The binder covers a largely basic surface on the protein component of ribonuclease P from Alphaproteobacteria. This surface combines a helix rich in arginine and lysine with a neighboring strand that carries hydrophobic side chains. The binder, a 76-residue miniprotein, lays two helices against it.

Target sequence: MEVLISPLRKRSQFLRIAQKGRKFSSAGLILQMHKLDEVTDAKIQGGKRIIEVGYTASQKVGSAIYRNKAKRRLRSIAMKVLLKHAKWGHEYVLIARRSTNGVDFNSLTRELEHCLKKLNVYRK

Starting binder: SEEAEKLLAIMFMEYLKENMEEFVEDIKIILEEFKSGGFSIEAAKEAIEELKEEMKDNAEDNINAFNAYLEYRESQ

A model of the two together, with the target as the first chain:
């Protein structure tokens, strides 16, 4: 079954993932994830499973412009990596770090793959 | 299938929309700094040029991510 990604939008979802989920920190990002139970895993549309992914950046990243840049870079690696390798039935948040804007795109991609493996949510 | 292709297109368009909204936000920030005297005109111009380069990089990254996904789908 094919997986698609949709933006995580609700503050309550971000809070739930931060409070109840697990996380792993790499040099260029932090990946948070939270396993959905069967009742909440109703995000199937047109035979596709929907994975919701959120993006945040703290003030430690820099000004609002730099935070937006970091979020855009994380959004791009999510598109590249999570469609292929993220385990469904989970929600994800990618968190920018002070270093995010200084890490090249391919390295960020590999770091995200590593985070998925460390959290046991990597799909082959 | 036609439905799968529509959902993929919607997903990609949603990503583009979010990026564009943030670029618009960045432009508004630069303009506000200029209006408030926080930026000289030279600094504002430089910030806009830097933003243009970021838009080009972002577009390339998004195209590469989409192509990588299409290649992955083909291999399944």
């Amino acid at each position: 079954m094919e997986v698609l990604i949709s933006p995580l939008r609700k503050r309550s979802q971000f809070l739930r993932i931060a409070q109840k989920g697990r996380k792993f920190s790499s040099a260029g990002l932090i990946l948070q994830m939270h396993k959905l139970d069967e009742v909440t895993d109703a995000k199937i549309q047109g035979g596709k499973r929907i994975i919701e992914v959120g993006y945040t950046a703290s003030q430690k990243v820099g000004s609002a412009i730099y935070r937006n840049k970091a979020k855009r870079r994380l959004r791009s690696i999510a598109m590249k990596v999570l469609l292929k390798h993220a385990k469904w039935g989970h929600e994800y948040v990618l968190i920018a770090r002070r270093s995010t804007n200084g890490v090249d795109f391919n390295s960020l991609t590999r770091e995200l793959e590593h985070c998925l493996k460390k959290l046991n949510v990597y799909r082959k | 299938s036609e439905e799968a292709e529509k959902l993929l297109a919607i997903m990609f368009m949603e990503y583009l929309k979010e990026n564009m909204e943030e670029f618009v936000e960045d432009i508004k920030i630069i303009l506000e700094e200029f209006k408030s005297g926080g930026f000289s005109i030279e600094a504002a111009k430089e910030a806009i040029e830097e933003l243009k380069e970021e838009m080009k990089d972002n577009a390339e990254d998004n195209i590469n991510a989409f192509n990588a996904y299409l290649e992955y789908r083909e291999s399944q």

Every structure and every shift in binding described here comes from computation, not experiment. Each step alters the current lead, the best design so far, and is compared with it.

## Step 1: Glu18 and Arg73

Binder Glu18 touches target Pro7 and forms salt bridges with Arg9 and Arg75, while binder Arg73 pairs with target Glu2. What does Glu18→Arg + Arg73→Pro do?

Prediction: The design scores far below the lead and has no reliable bound structure. Arginine probably repels the basic residues, and proline may disturb the second helix, but their effects cannot be separated.

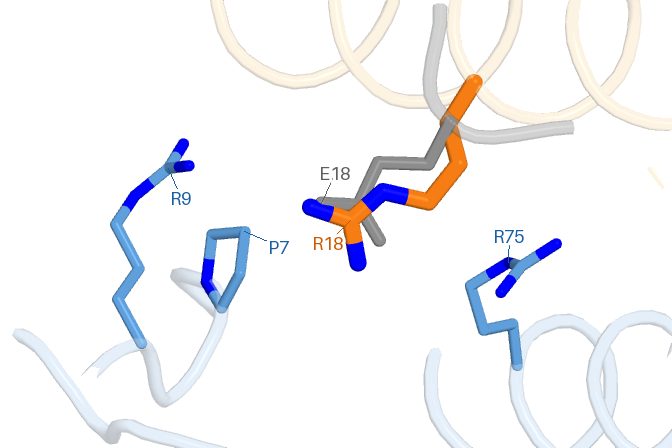
Glu18→Arg near target Pro7, Arg9 and Arg75, with the old side chain gray, the new one orange and target residues blue. Here and below, any dashes link polar atoms that lie close in one sampled model; a bond that most other predictions lack is treated as absent in the text.

## Step 2: Phe23 and Asn62

Binder Phe23 rests against target Arg72, and binder Asn62 hydrogen-bonds to target Ser76. How does Phe23→Trp + Asn62→Lys fare?

Prediction: Affinity is lower, and the binder's placement is uncertain. The larger ring may fit poorly, or lysine may be unwelcome on a positive surface.

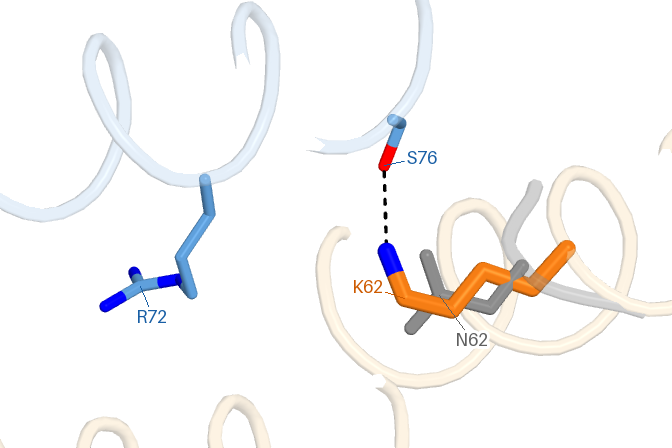
Asn62→Lys with target Arg72 and Ser76.

## Step 3: Asn19 and Asn58

Binder Asn19 lies against target Arg72 and hydrogen-bonds to Arg75. Binder Asn58 only grazes target Arg72 and Ser76. What follows from Asn19→Glu + Asn58→Ser?

Prediction: The pair greatly diminishes binding, leaving no dependable model of the complex. Added negative charge is evidently no guarantee on a basic surface, though either change could be responsible.

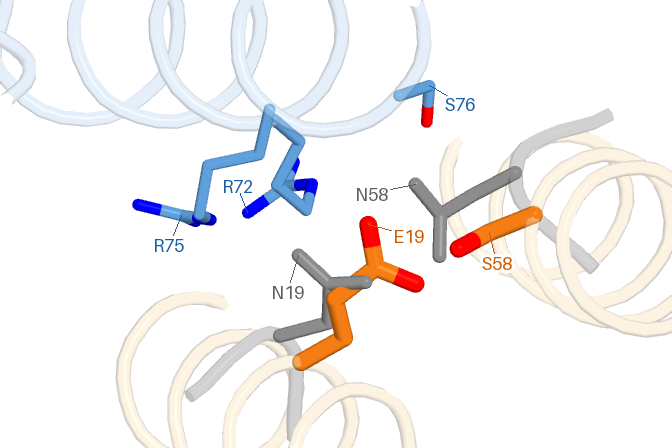
Asn19→Glu + Asn58→Ser with target Arg72, Arg75 and Ser76.

## Step 4: Met11

Binder Met11 sits among target Leu4, Ile5 and Leu83. What happens with Met11→Gln?

Prediction: The variant is less likely to bind, and the model cannot place it with confidence. Glutamine is similar in length, but its polar amide probably suits these oily neighbors less well.

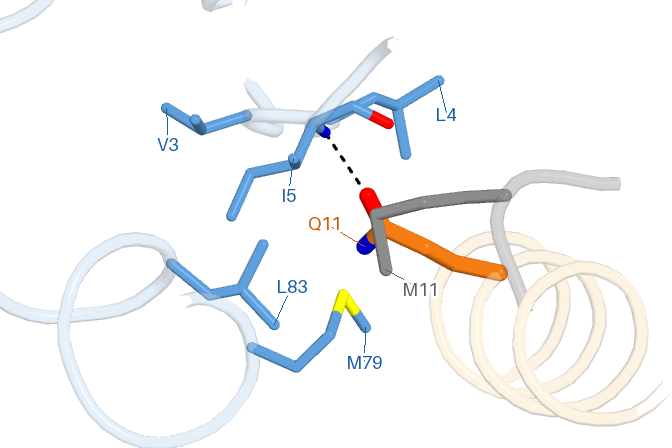
Met11→Gln with target Leu4, Ile5, Met79 and Leu83.

## Step 5: Glu3

Binder Glu3 makes only glancing contact with target Gly46. Does Glu3→Arg matter?

Prediction: It scores below the lead, with no trustworthy bound structure. So faint a contact explains little, but reversing the charge may weaken the overall attraction to a basic target.

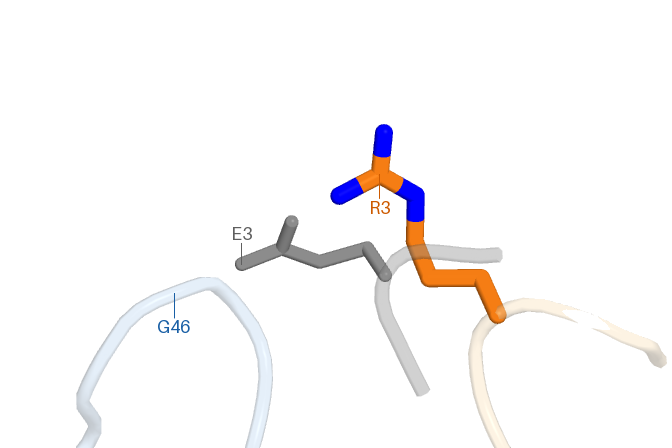
Glu3→Arg beside target Gly46.

## Step 6: Leu7 and Glu18

Binder Leu7 lies against target Gln45 and Gly46, and binder Glu18 pairs with target Arg9 and Arg75. What is the effect of Leu7→Tyr + Glu18→Tyr?

Prediction: Affinity falls, and no clear binding arrangement emerges. Tyrosine cannot form the salt bridges at position 18 and may be too bulky at position 7; either could account for the loss.

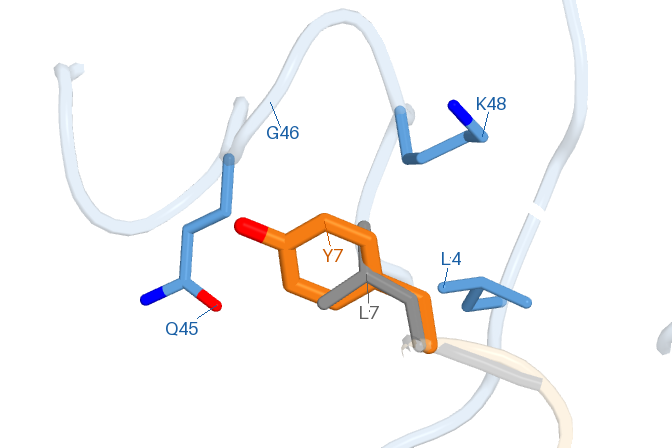
Leu7→Tyr with target Leu4, Gln45, Gly46 and Lys48.

## Step 7: Glu18

Glu18→Gln keeps the shape of the binder residue facing target Pro7, Arg9 and Arg75 but removes its charge. How does the design respond?

Prediction: The change diminishes binding and leaves the complex poorly defined. Because little else differs, the negative charge itself appears to matter.

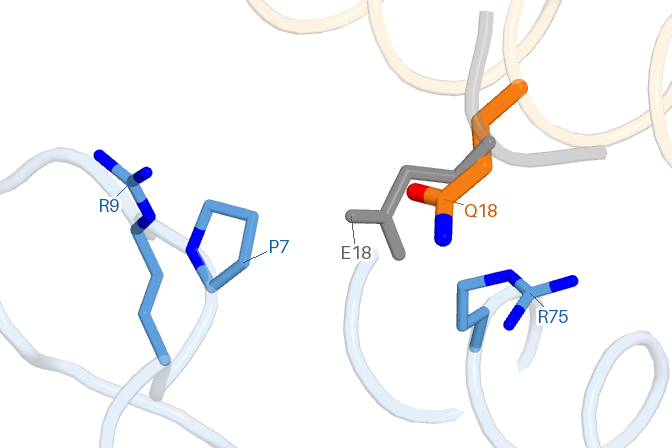
Glu18→Gln with target Pro7, Arg9 and Arg75.

## Step 8: Asn58

Binder Asn58 hardly reaches target Arg72 and Ser76. What does Asn58→Met bring?

Prediction: The design scores far above the lead and replaces it. Met58 settles against target Arg72, probably because a long nonpolar side chain can lie along arginine's hydrocarbon stem.

The binder also shifts. Its Tyr15 now touches target Ser76, and its Asp57 pairs with target Lys69. Binder Glu22 and Phe23 lose their links to target Arg72, and binder Glu18 leaves target Pro7. The gain may owe something to this resettling.

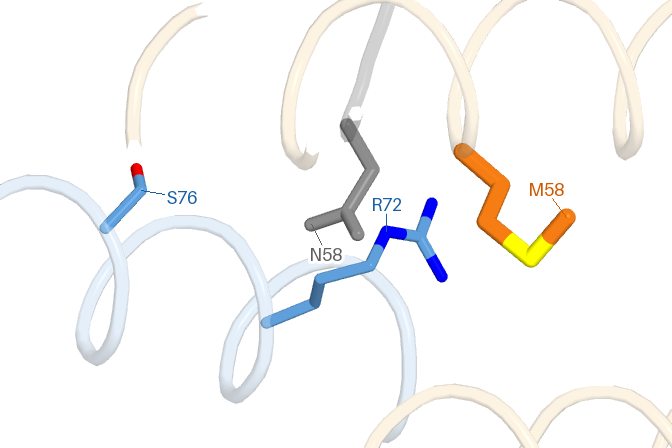
Asn58→Met with target Arg72 and Ser76.

## Step 9: Tyr72

In the current lead, binder Tyr72 hydrogen-bonds to the backbone of target Val3 and touches Val3, Leu83 and Lys84. How does Tyr72→His compare?

Prediction: Affinity is much lower. His72 keeps only the contact with target Lys84, and the binder moves. The smaller ring apparently cannot span the gap between the target's helix and strand.

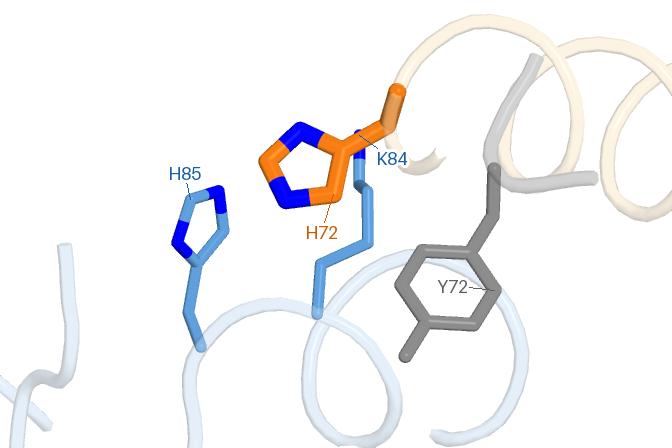
Tyr72→His near target Lys84 and His85, with the old binder superimposed on the new pose.

## Step 10: Tyr15

Binder Tyr15 lies across target Arg75, Ser76 and Met79. What results from Tyr15→Ile?

Prediction: The variant is far less likely to bind. Ile15 reaches only target Met79, the binder shifts, and its Asp57 no longer rests against target Lys69. Hydrophobicity alone seems insufficient without the ring's breadth.

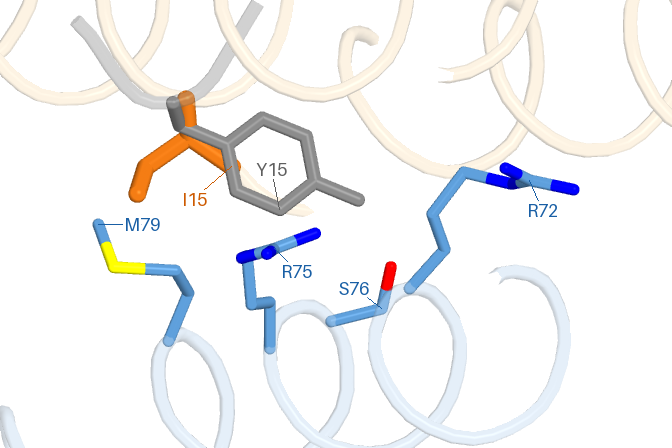
Tyr15→Ile with target Arg72, Arg75, Ser76 and Met79.

## Step 11: Tyr15

Tyr15→Glu puts an acid where the binder's ring meets target Arg75, Ser76 and Met79. What does that exchange do?

Prediction: Binding is greatly diminished, with no convincing placement of the binder. Any attraction to target Arg75 presumably fails to make up for the lost aromatic surface.

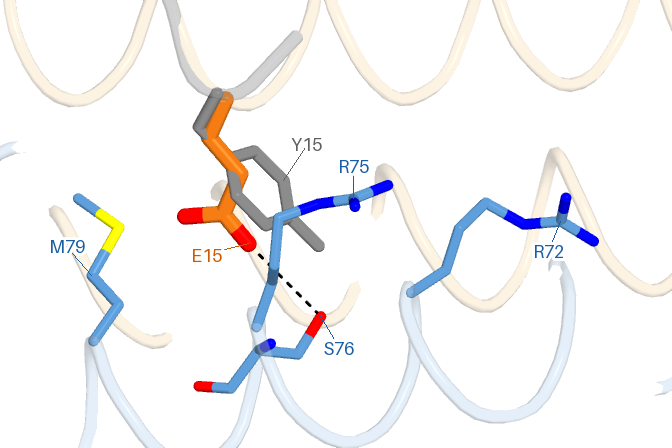
Tyr15→Glu with target Arg72, Arg75, Ser76 and Met79.

## Step 12: Leu7 and Phe12

Binder Leu7 now contacts target Leu4, Gln45 and Gly46, while binder Phe12 just brushes target Met79. How does Leu7→Gln + Phe12→Met score?

Prediction: It lands far below the lead. Gln7 keeps target Leu4 but trades Gln45 and Gly46 for Lys48, and Met12 rests on target Met79. Both changes remove hydrophobic bulk, which may be the cost, but neither is tested alone.

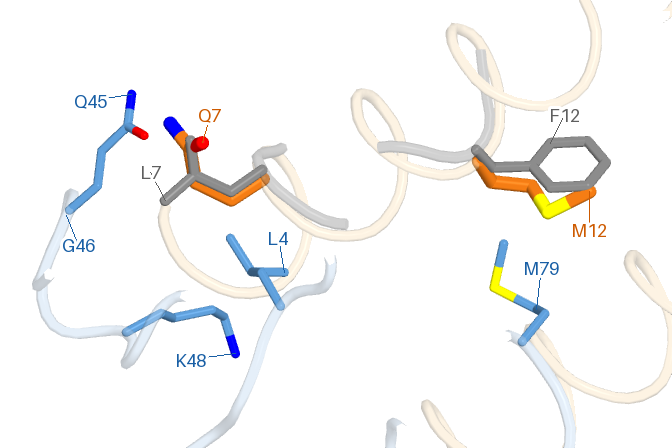
Leu7→Gln + Phe12→Met with target Leu4, Gln45, Gly46, Lys48 and Met79.

## Step 13: Glu22 and Glu54

Binder Glu22 touches target Asn68 and forms salt bridges with Lys71 and Arg75. Binder Glu54 skims target Ile65 and Arg72. What comes of Glu22→Ser + Glu54→His?

Prediction: Affinity is much higher, and this design becomes the current lead. Ser22 stays against target Asn68 and hydrogen-bonds to Arg72, while His54 lies on target Ile65 and Tyr66. Target Arg72 also swaps its salt bridge from binder Asp61 to binder Asp26. A closer fit may outweigh the two lost charges, though the credit belongs to the pair.

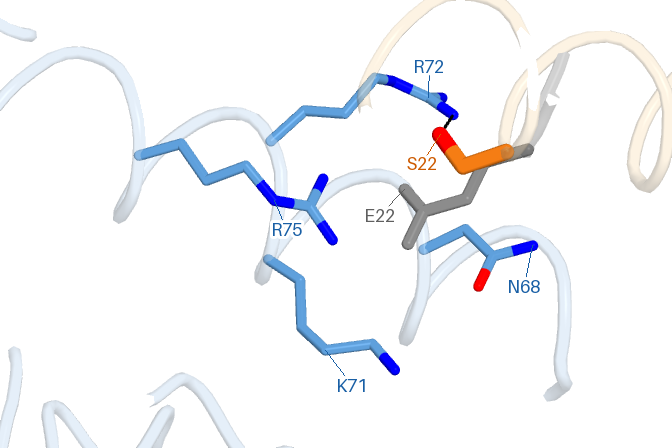
Glu22→Ser with target Asn68, Lys71, Arg72 and Arg75.

## Step 14: Tyr15 and Tyr72

Binder Tyr15 covers target Arg75, Ser76 and Met79. Binder Tyr72 touches target Leu83 and hydrogen-bonds to the Val3 backbone. Where does Tyr15→Val + Tyr72→Trp leave the design?

Prediction: It is much less likely to bind. Val15 scarcely reaches target Arg75 and Met79, while Trp72 contacts target Glu2 and Leu83 without the backbone bond. Both losses echo earlier steps, and either could be costly.

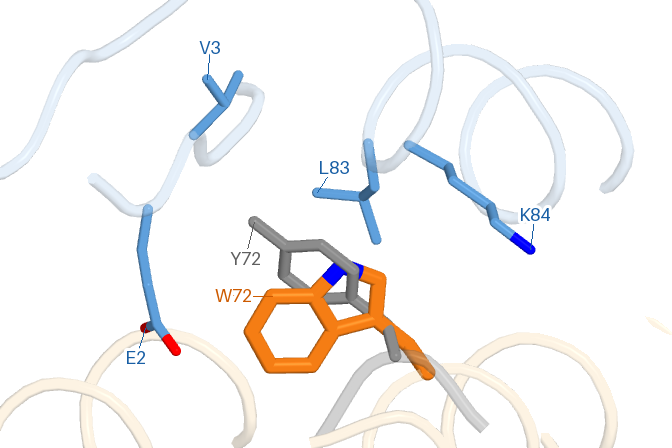
Tyr72→Trp with target Glu2, Val3, Leu83 and Lys84.

## Step 15: Met11 and Glu18

Binder Met11 nestles among target Leu4, Ile5, Met79 and Leu83. Binder Glu18 pairs with target Arg9 and touches Arg75. What does Met11→Gln + Glu18→Met do?

Prediction: The pair sharply diminishes binding. Gln11 touches target Leu4 and hydrogen-bonds to the Ile5 backbone but leaves Met79 and Leu83. Met18 contacts target Pro7 and Arg75 with no salt bridge. The new contacts seem poor substitutes for the old.

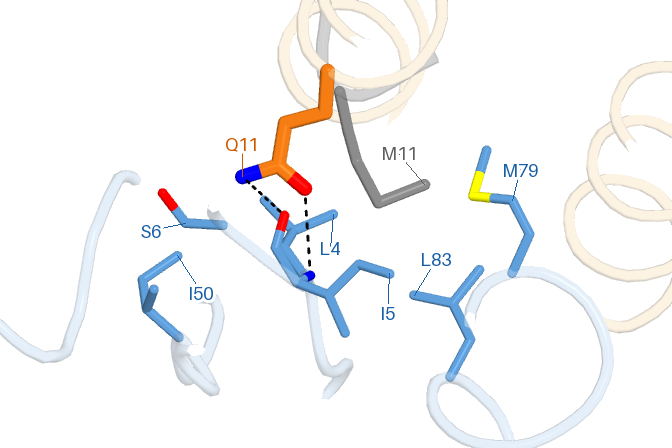
Met11→Gln with target Leu4, Ile5, Met79 and Leu83.

## Step 16: Asp61

Binder Asp61 rests against target Arg73. How does Asp61→Ile fare?

Prediction: The design scores below the lead. Ile61 touches both target Arg72 and Arg73, but binder His54 loses target Tyr66, and binder Ser22 moves from target Asn68 to Arg72. An acid may suit this basic spot better, or the branched side chain may displace neighboring contacts.

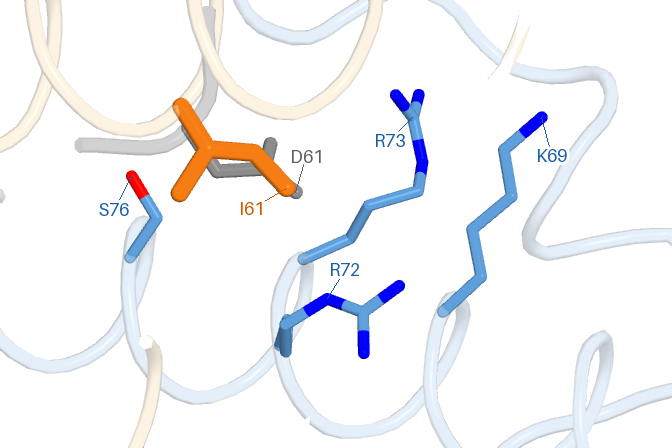
Asp61→Ile with target Lys69, Arg72, Arg73 and Ser76.

## Step 17: Glu3 and Glu71

Binder Glu3 has no lasting contact with the target, while binder Glu71 forms salt bridges with target Lys80 and Lys84. What is the effect of shortening both, Glu3→Asp + Glu71→Asp?

Prediction: Affinity is about the same, and the current lead stays. Asp3 remains free of the target, and Asp71 pairs only with target Lys84. Preserving both charges may be enough.

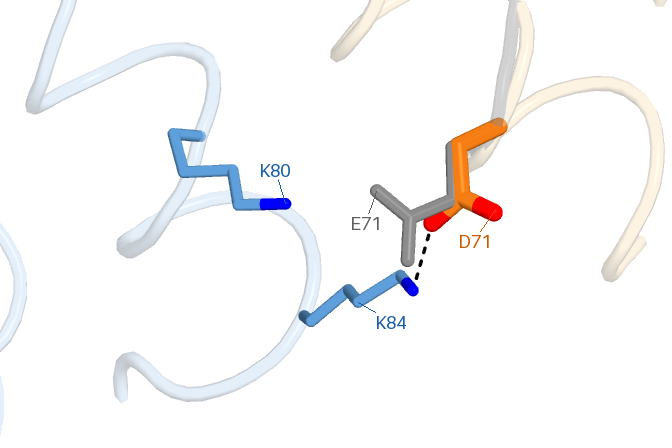
Glu71→Asp with target Lys80 and Lys84.

## Step 18: Met11

In the current lead, binder Met11 contacts target Leu4, Ile5, Met79 and Leu83. What does Met11→Gln do here on its own?

Prediction: It scores far below the lead. Gln11 keeps target Leu4 and Ile5 and hydrogen-bonds to the Ile5 backbone, but loses Met79 and Leu83. Binder Glu18 also parts from target Arg9. The hydrogen bond apparently cannot repay the lost hydrophobic packing, which could alone explain step 15.

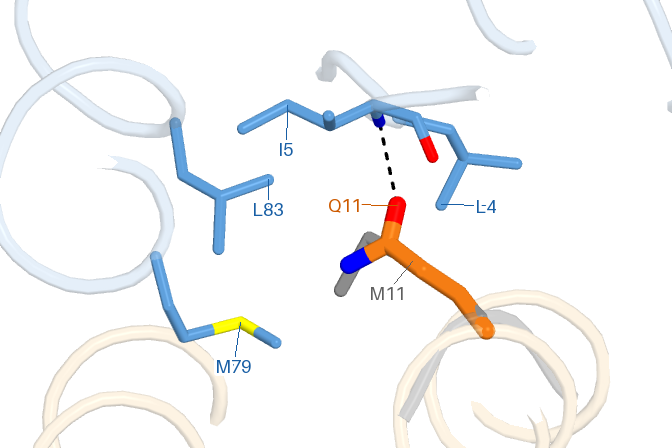
Met11→Gln with target Leu4, Ile5, Met79 and Leu83.

## What the target wants

The best design comes from step 13 and carries Glu22→Ser + Glu54→His + Asn58→Met. Its predicted affinity is far higher than that of the start, and its interface is modelled with confidence.

Final binder: SEEAEKLLAIMFMEYLKENMESFVEDIKIILEEFKSGGFSIEAAKEAIEELKEHMKDMAEDNINAFNAYLEYRESQ

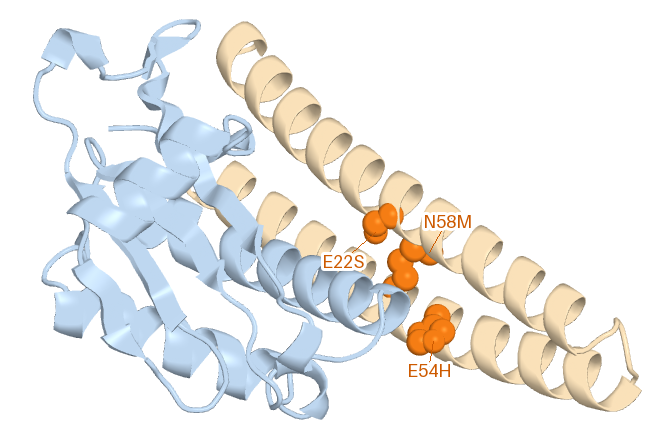
The whole final complex, with the target pale blue, the binder pale orange and the side chains that differ from the start as orange spheres.

The predictions favor large nonpolar and aromatic side chains around target Leu4, Ile5, Met79 and Leu83. Binder Met11 fills that patch, Tyr15 spreads over target Arg75, Ser76 and Met79, and Tyr72 reaches from target Leu83 to the Val3 backbone. Binder Leu7 borders the patch, though it is changed only in pairs.

Along the basic helix, they favor methionine at binder position 58, and serine at 22 together with histidine at 54. Met58 is not among the final design's steady contacts, so it may act partly by setting the binder's position. Acids are preferred at binder position 18, facing target Arg9, and at 61, beside target Arg73, while either acid appears acceptable at 3 and 71.

The predictions argue against a polar amide at binder position 11, smaller side chains at 15 or 72, loss of the charge at 18, and arginine at 3. Negative charge seems useful at particular sites on this basic target, but it does not stand in for close packing.